# Tuning a minibinder against an archaeal PIN domain

Our target was an archaeal nucleic acid-binding protein containing a PIN domain. The site was mostly helical and rich in acidic side chains, with hydrophobic patches alongside.

Here is the target sequence: MIVVSDSTPLIHLAKVGCMELLFSLYKEVLITKEVYREVVEEGIILEKDDAGIIQKYVGKSIHVKSPKSPSDLLVDKYRIHKGEADSIQLAKEIGAQLILMNERDGRNAAKNEGFKVKGSIGILFDALKAGTINEKEVLTILNKFKKNPQVFWIEPDIIKSAIEKIHTK

And here is the starting binder, 84 residues long: QEKEYLSEEEFLAELEEEFEAALEKIERGGPTKAAAYRYLDDVLEKFLEEYGAPPSFDAYREARKLYRSFRDRLREYFEKKRQQ

The two are predicted to dock like this:
């Protein structure tokens, strides 16, 4: 399975110490040069710890590859950020079926273009099902997301629903 | 009078004005790349604190999208300056 990731799934997993969950599920992940610039280069400039964590996987489990064609039509069609559009364009060119993305408009664009989409919470639940993380650890992470909306930018109702799913088994 | 009850449209329009003013100040002041990026980050943080809470979570999302576009403009600015 070829997997392309947007910025925030990587940032979220790095901030909560769960990068290895990602690679146990998907083995390798592709990111565009735009995502690399945003997450690693600019994150290092801003002294973000997650940038350094993610950088360690570049060239190993994370590979940088950019689309050959411009993503401008996707930006115009869906009114999404260039980083999201570049990720969708790359996925189209390489035949990826899964895109990791949290931002609502970007997720909707990716689905409309025929891709399966998983966000940070979806990744955690897949890892829970695979047994590489337990319910207590997932709840701890979900509460961290809930308490820090300005850091994680995840819609509160999505977090609430995820917590409820764990409690109902 | 007070900015406590801005519409989503007004909230985003005011944030955009703050970012435009920040870019103008950066261009005139000539800070380092790191200082400029931190300043843009601080503008967003202070703006969100001043209004307490944005009108909706959609406004949060749009504010982040706007911030990311202005970071792109900063990247382009410093790339152009380095080539001079």
């Amino acid at each position: 399975m070829i997997v392309v990731s947007d910025s925030t799934p990587l940032i979220h997993l790095a901030k909560v110490g769960c990068m290895e969950l990602l690679f146990s599920l998907y083995k390798e992940v592709l990111i565009t040069k735009e995502v690399y610039r945003e997450v690693v280069e600019e994150g290092i400039i801003l002294e973000k710890d997650d940038a350094g964590i993610i950088q360690k996987y570049v060239g190993k489990s994370i590979h940088v590859k950019s689309p050959k064609s411009p993503s401008d039509l996707l930006v115009d069609k869906y009114r999404i950020h260039k980083g999201e559009a570049d990720s969708i364009q790359l996925a189209k060119e390489i035949g990826a079926q899964l895109i990791l993305m949290n931002e609502r408009d970007g997720r909707n664009a990716a689905k409309n273009e025929g891709f399966k989409v998983k966000g940070s919470i979806g990744i955690l639940f897949d890892a829970l099902k695979a047994g590489t993380i337990n319910e207590k650890e997932v709840l701890t992470i979900l509460n961290k997301f809930k308490k820090n909306p300005q850091v994680f930018w995840i819609e509160p109702d999505i977090i609430k629903s995820a917590i409820e799913k764990i409690h109902t088994k | 009078q007070e900015k406590e009850y801005l519409s989503e449209e007004e909230f985003l329009a005011e944030l955009e004005e703050e970012f435009e003013a920040a870019l103008e100040k950066i261009e005139r002041g000539g800070p380092t790349k790191a200082a400029a990026y931190r300043y843009l980050d601080d503008v967003l943080e202070k703006f969100l604190e001043e209004y307490g809470a944005p009108p909706s979570f959609d406004a949060y999302r749009e504010a982040r999208k706007l911030y990311r576009s202005f970071r792109d403009r900063l990247r382009e600015y410093f790339e152009k300056k380095r080539q001079q």

Every structure and outcome you will meet came from computation, with nothing measured at the bench. Mutations always refer to the binder, and each trial was compared with the parent sequence, the best design up to that point.

## Trial 1: Phe57Val and Arg61His

Phe57, in a binder loop, lay against target residues Trp153 through Pro156, while Arg61, on helix 3, formed salt bridges with target Glu103 and Asp105. Upon Phe57Val and Arg61His, the complex was predicted to form far less readily. No reliable pose emerged, but lost aromatic surface and lost charge were both plausible causes.

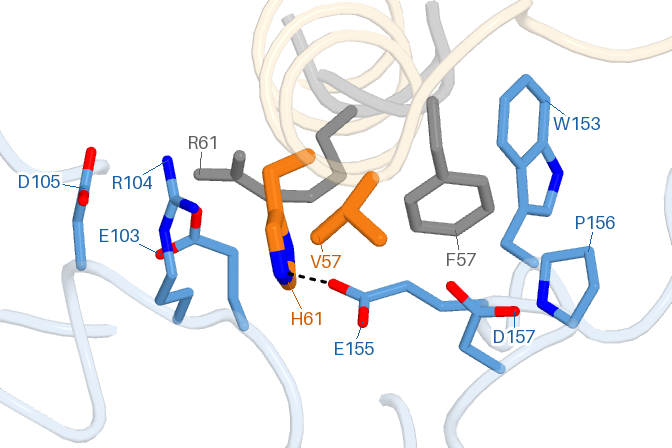
Phe57Val and Arg61His near target Glu103, Asp105 and Trp153, with old side chains gray, new ones orange and target residues blue. Throughout, dashed lines are the polar contacts of just the one model drawn; some don't hold up in repeat predictions, and the text doesn't count them.

## Trial 2: Arg68Phe and Arg71Gln

On helix 3, binder Arg68 paired with target Glu38 and Glu84 and hydrogen-bonded to His81; binder Arg71 paired with target Glu42. Carrying Arg68Phe and Arg71Gln, the binder was expected to attach far less firmly. Its placement was uncertain, perhaps because neutral side chains cannot replace those salt bridges.

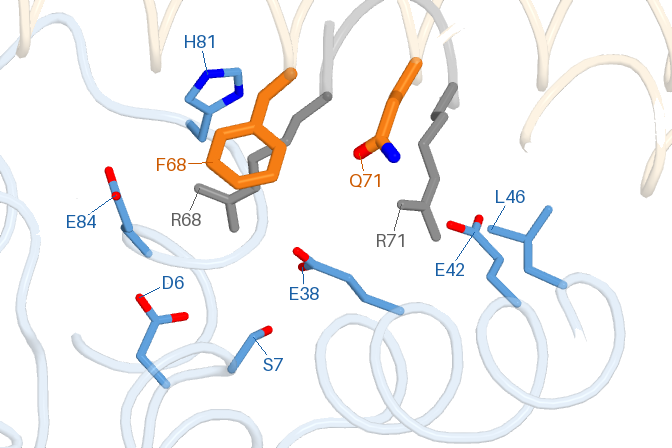
Arg68Phe and Arg71Gln near target Glu38, Glu42, His81 and Glu84.

## Trial 3: Ala34Phe and Phe57Glu

Ala34, on binder helix 2, only grazed target Ile45, while Phe57 covered the target's Trp153 patch. The Ala34Phe, Phe57Glu form was modelled to grip far less tightly, with no dependable pose. Glutamate may have been repelled by target Glu155, or the new ring may have crowded Ile45.

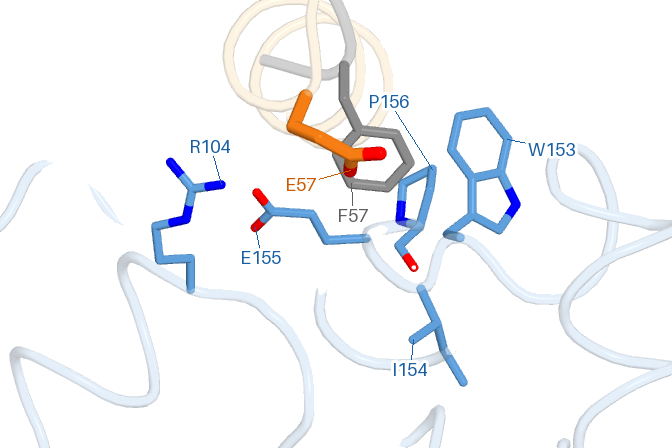
Phe57Glu, overlaid on the parent's pose, near target Trp153 and Glu155.

## Trial 4: Glu17Arg and Arg68Tyr

Glu17, on binder helix 1, had no lasting target contact, whereas Arg68 bridged two target glutamates. The predicted consequence of Glu17Arg and Arg68Tyr was greatly weakened binding. The pose was unresolved; tyrosine can hydrogen-bond, but probably could not stand in for a positive charge.

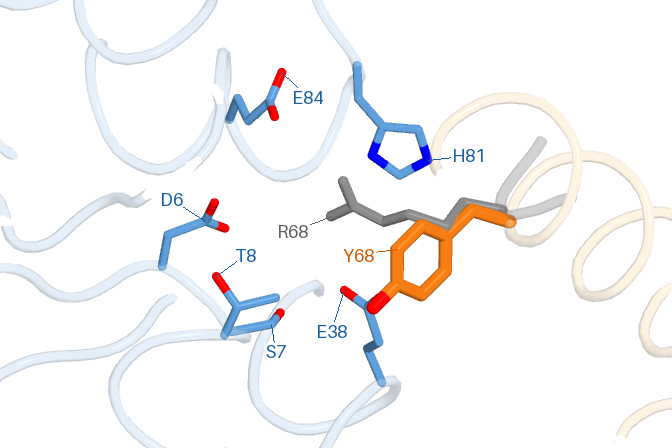
Arg68Tyr near target Glu38, His81 and Glu84.

## Trial 5: Asp41His and Arg64Lys

Binder Asp41, on helix 2, brushed target Leu46 and Lys48, and binder Arg64, on helix 3, rested on target Trp153. With Asp41His and Arg64Lys, the computed association was about on par with the parent sequence, which was retained. Histidine packed against Leu46 and lysine still lay on Trp153, suggesting that another long, positive side chain could serve there.

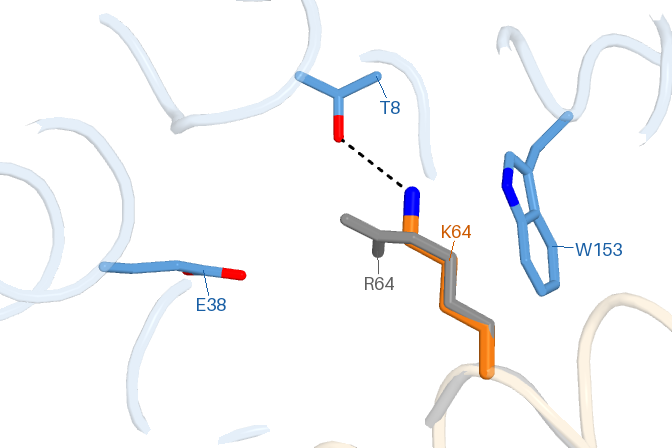
Arg64Lys near target Thr8, Glu38 and Trp153.

## Trial 6: Phe19Leu and Phe57Val

Binder Phe19, on helix 1, made no consistent target contact, while Phe57 lay along the target's Trp153 loop. Upon Phe19Leu and Phe57Val, the modelled complex formed much less readily. Without a trustworthy pose, we could suspect either lost loop packing or a disturbed binder fold.

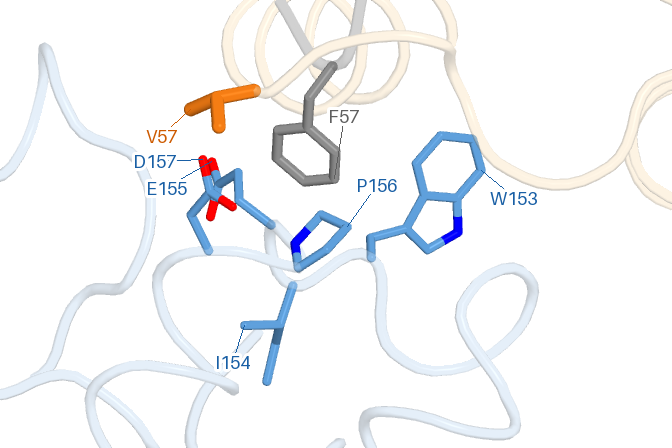
Phe57Val near target Trp153, Ile154, Glu155 and Pro156.

## Trial 7: Lys33Leu and Arg64Ile

Binder Lys33, on helix 2, leaned on target Ile45, and Arg64 on target Trp153. Carrying Lys33Leu and Arg64Ile, the binder was predicted to attach much less firmly, and could not be placed reliably. Isoleucine perhaps lacked the reach and charge that lysine had preserved at position 64, though Lys33Leu may have contributed.

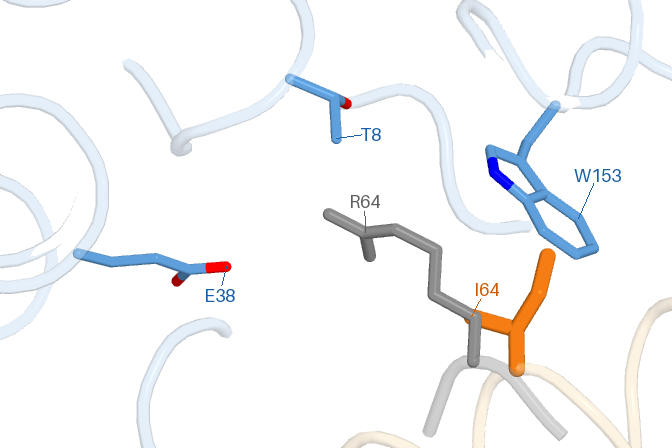
Arg64Ile near target Thr8, Glu38 and Trp153.

## Trial 8: Tyr60His and Arg68Leu

On binder helix 3, Tyr60 touched target Trp153, and Arg68 held target Glu38, His81 and Glu84. The Tyr60His, Arg68Leu form was expected to grip less tightly. Its pose was unclear, but leucine presumably suited those acids poorly, and histidine offered a smaller ring.

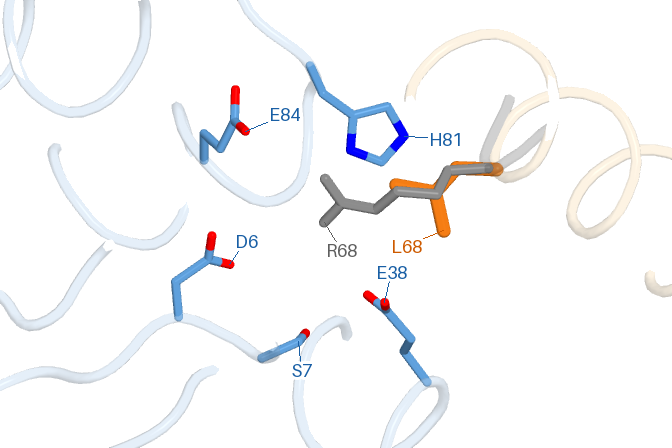
Arg68Leu near target Glu38, His81 and Glu84.

## Trial 9: Arg38Lys and Arg68His

Binder Arg38, on helix 2, paired with target Glu47, and Arg68 with target Glu38 and Glu84. The computed consequence of Arg38Lys and Arg68His was sharply weakened binding, with no settled pose. Lysine keeps its charge while histidine is mostly neutral, so position 68 was the likelier cause.

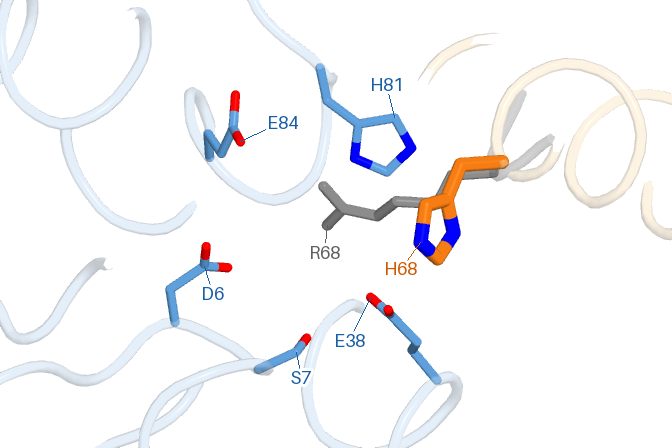
Arg68His near target Glu38, His81 and Glu84.

## Trial 10: Tyr37Leu and Asp41His

On binder helix 2, Tyr37 hydrogen-bonded to target Glu42 and touched Leu46, which binder Asp41 only skimmed. With Tyr37Leu and Asp41His, the predicted association was favored over the parent sequence, and both were carried forward.

Leucine nestled against target Glu42, Ile45 and Leu46, histidine met Leu46, and binder Arg71 gained a salt bridge to target Glu38. Better hydrophobic packing probably outweighed the lost hydrogen bond, although neither mutation was tested alone.

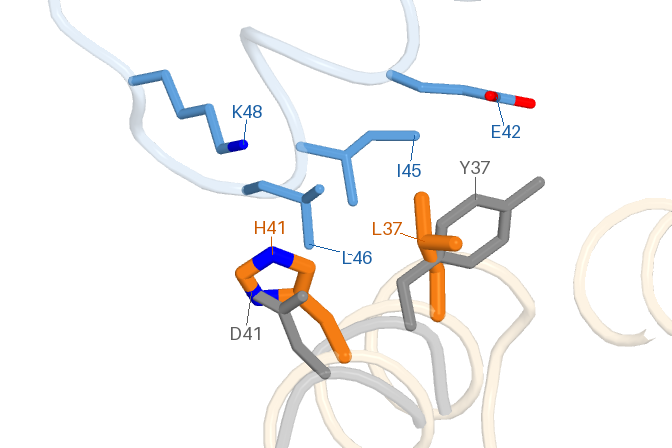
Tyr37Leu and Asp41His near target Glu42, Ile45, Leu46 and Lys48.

## Trial 11: Glu16Lys and Arg38Lys

Binder Glu16, on helix 1, had no stable target partner, and Arg38 now hydrogen-bonded to the backbone of target Ile45. Upon Glu16Lys and Arg38Lys, the complex was predicted to form more readily, and both joined the parent sequence.

Lys38 packed against target Ile45 and paired with Glu47, while binder Glu79 gained a salt bridge to target Arg37. Lys16 found no partner, though its charge may have suited this acidic site from a distance.

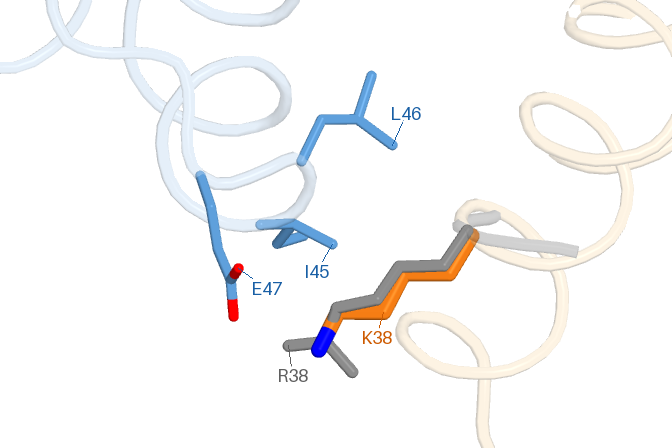
Arg38Lys near target Ile45, Leu46 and Glu47.

## Trial 12: Glu50Arg and Ser56Gln

Neither Glu50, on binder helix 2, nor Ser56, in the loop, touched the target consistently. Carrying Glu50Arg and Ser56Gln, the binder was expected to attach more firmly, and both were kept.

Neither new residue made lasting contact. Elsewhere, binder Arg64 gained a salt bridge to target Glu38, and binder Phe57 lost its packing against the target. The contacts gave no direct explanation, though added positive charge may have helped.

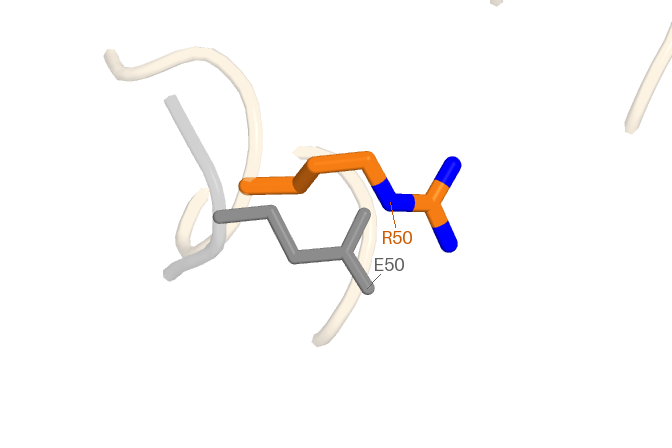
Glu50Arg, with no target residue near enough to draw.

## Trial 13: Lys38Arg and Phe57Val

Binder Lys38 engaged target Ile45 and Glu47, while Phe57 now lacked a regular partner. The Lys38Arg, Phe57Val form was modelled to grip far less tightly. Arginine kept the Glu47 bridge and valine touched target Glu155 and Pro156, but binder Arg61 lost its bridge to target Asp105. That loss, or reduced packing on Ile45, may have mattered.

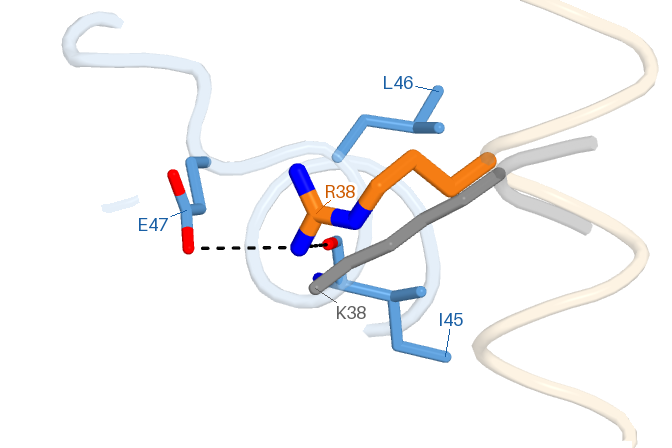
Lys38Arg near target Ile45, Leu46 and Glu47.

## Trial 14: Leu37Ala and Asp72Glu

Binder Leu37 covered target Glu42, Ile45 and Leu46; Asp72, on binder helix 3, hydrogen-bonded to target His81 near Glu34. The predicted consequence of Leu37Ala and Asp72Glu was much weaker binding. Alanine scarcely reached the hydrophobic patch, and glutamate lost the hydrogen bond while staying near Glu34's like charge. Either could have been costly.

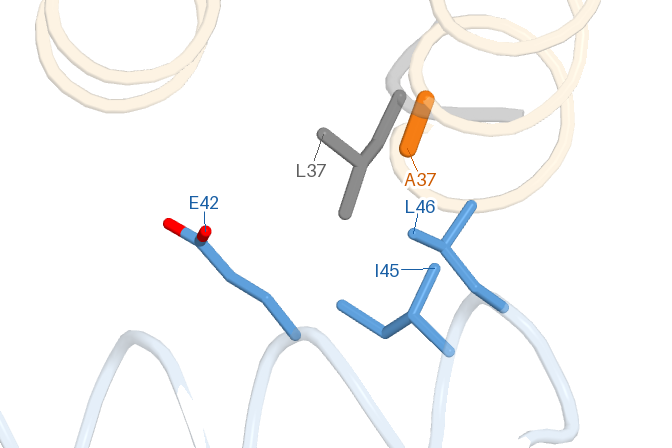
Leu37Ala near target Glu42, Ile45 and Leu46.

## Trial 15: Tyr60Phe and Arg71Thr

Binder Tyr60 now rested on target Pro149, Gln150 and Trp153, while Arg71 bridged target Glu38 and Glu42. With Tyr60Phe and Arg71Thr, the computed association was strongly disfavored relative to the parent sequence. Phenylalanine lost only Pro149, whereas the short, neutral threonine lost both salt bridges, probably the heavier cost.

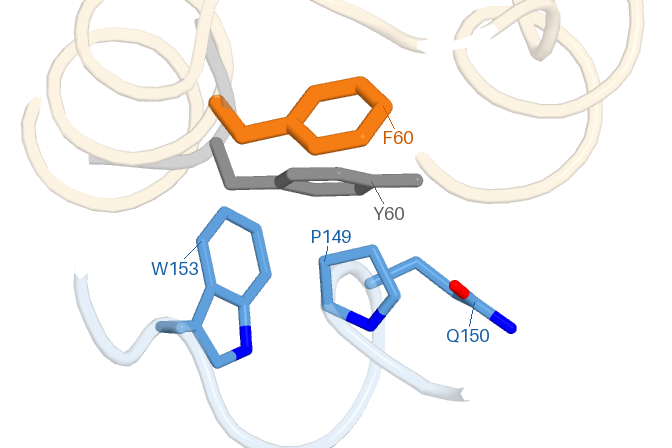
Tyr60Phe near target Pro149, Gln150 and Trp153.

## Trial 16: Lys38Arg and Arg61His

Binder Lys38 contacted target Ile45 and Glu47, and Arg61 paired with target Glu103 and Asp105. Upon Lys38Arg and Arg61His, the complex was predicted to form far less readily. Arginine made only a hydrogen bond to the Ile45 backbone, and histidine touched and hydrogen-bonded to Glu103. Losing salt bridges at both positions was the likely reason.

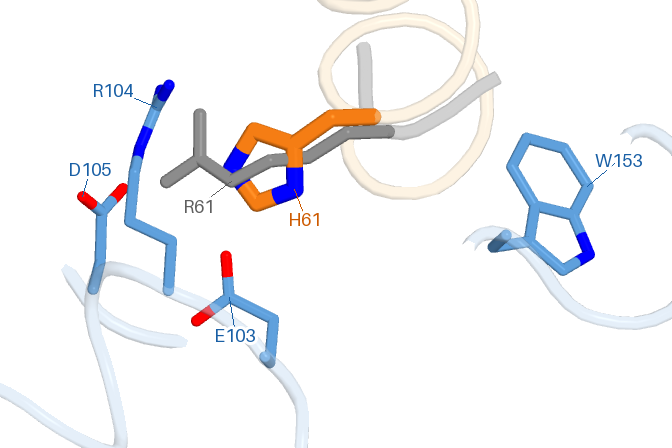
Arg61His near target Glu103, Arg104 and Asp105.

## What this target wants from a binder

The best design came from trial 12 and was predicted to be far better than the start. It carried Glu16Lys, Tyr37Leu, Arg38Lys, Asp41His, Glu50Arg and Ser56Gln.

Here is its sequence: QEKEYLSEEEFLAELKEEFEAALEKIERGGPTKAAALKYLHDVLEKFLERYGAPPQFDAYREARKLYRSFRDRLREYFEKKRQQ

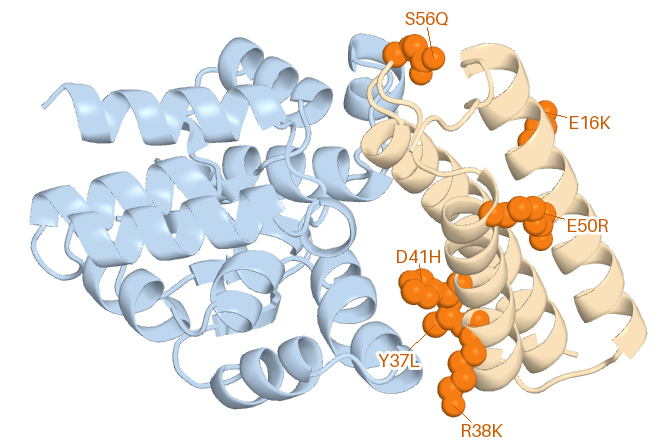
The final complex, with the target pale blue, the binder pale orange and mutated side chains as orange spheres.

The predictions favored long, positive side chains along binder helix 3. Arg61 faced target Glu103 and Asp105, while binder Arg64, Arg68, Arg71 and Arg75 met the target's cluster of Glu34, Glu38, Glu42 and Glu84. They also favored covering the hydrophobic patches: binder Leu37, Lys38 and His41 on target Ile45 and Leu46, and the binder's aromatic Tyr60, with Leu48 and Arg64, on target Trp153. Extra positive charge outside the interface may have helped too.

They disfavored designs with neutral replacements at binder positions 61, 64, 68 or 71, alanine at 37, or valine or glutamate in place of Phe57. Because the mutations came in pairs, each of those single-position lessons remains an inference.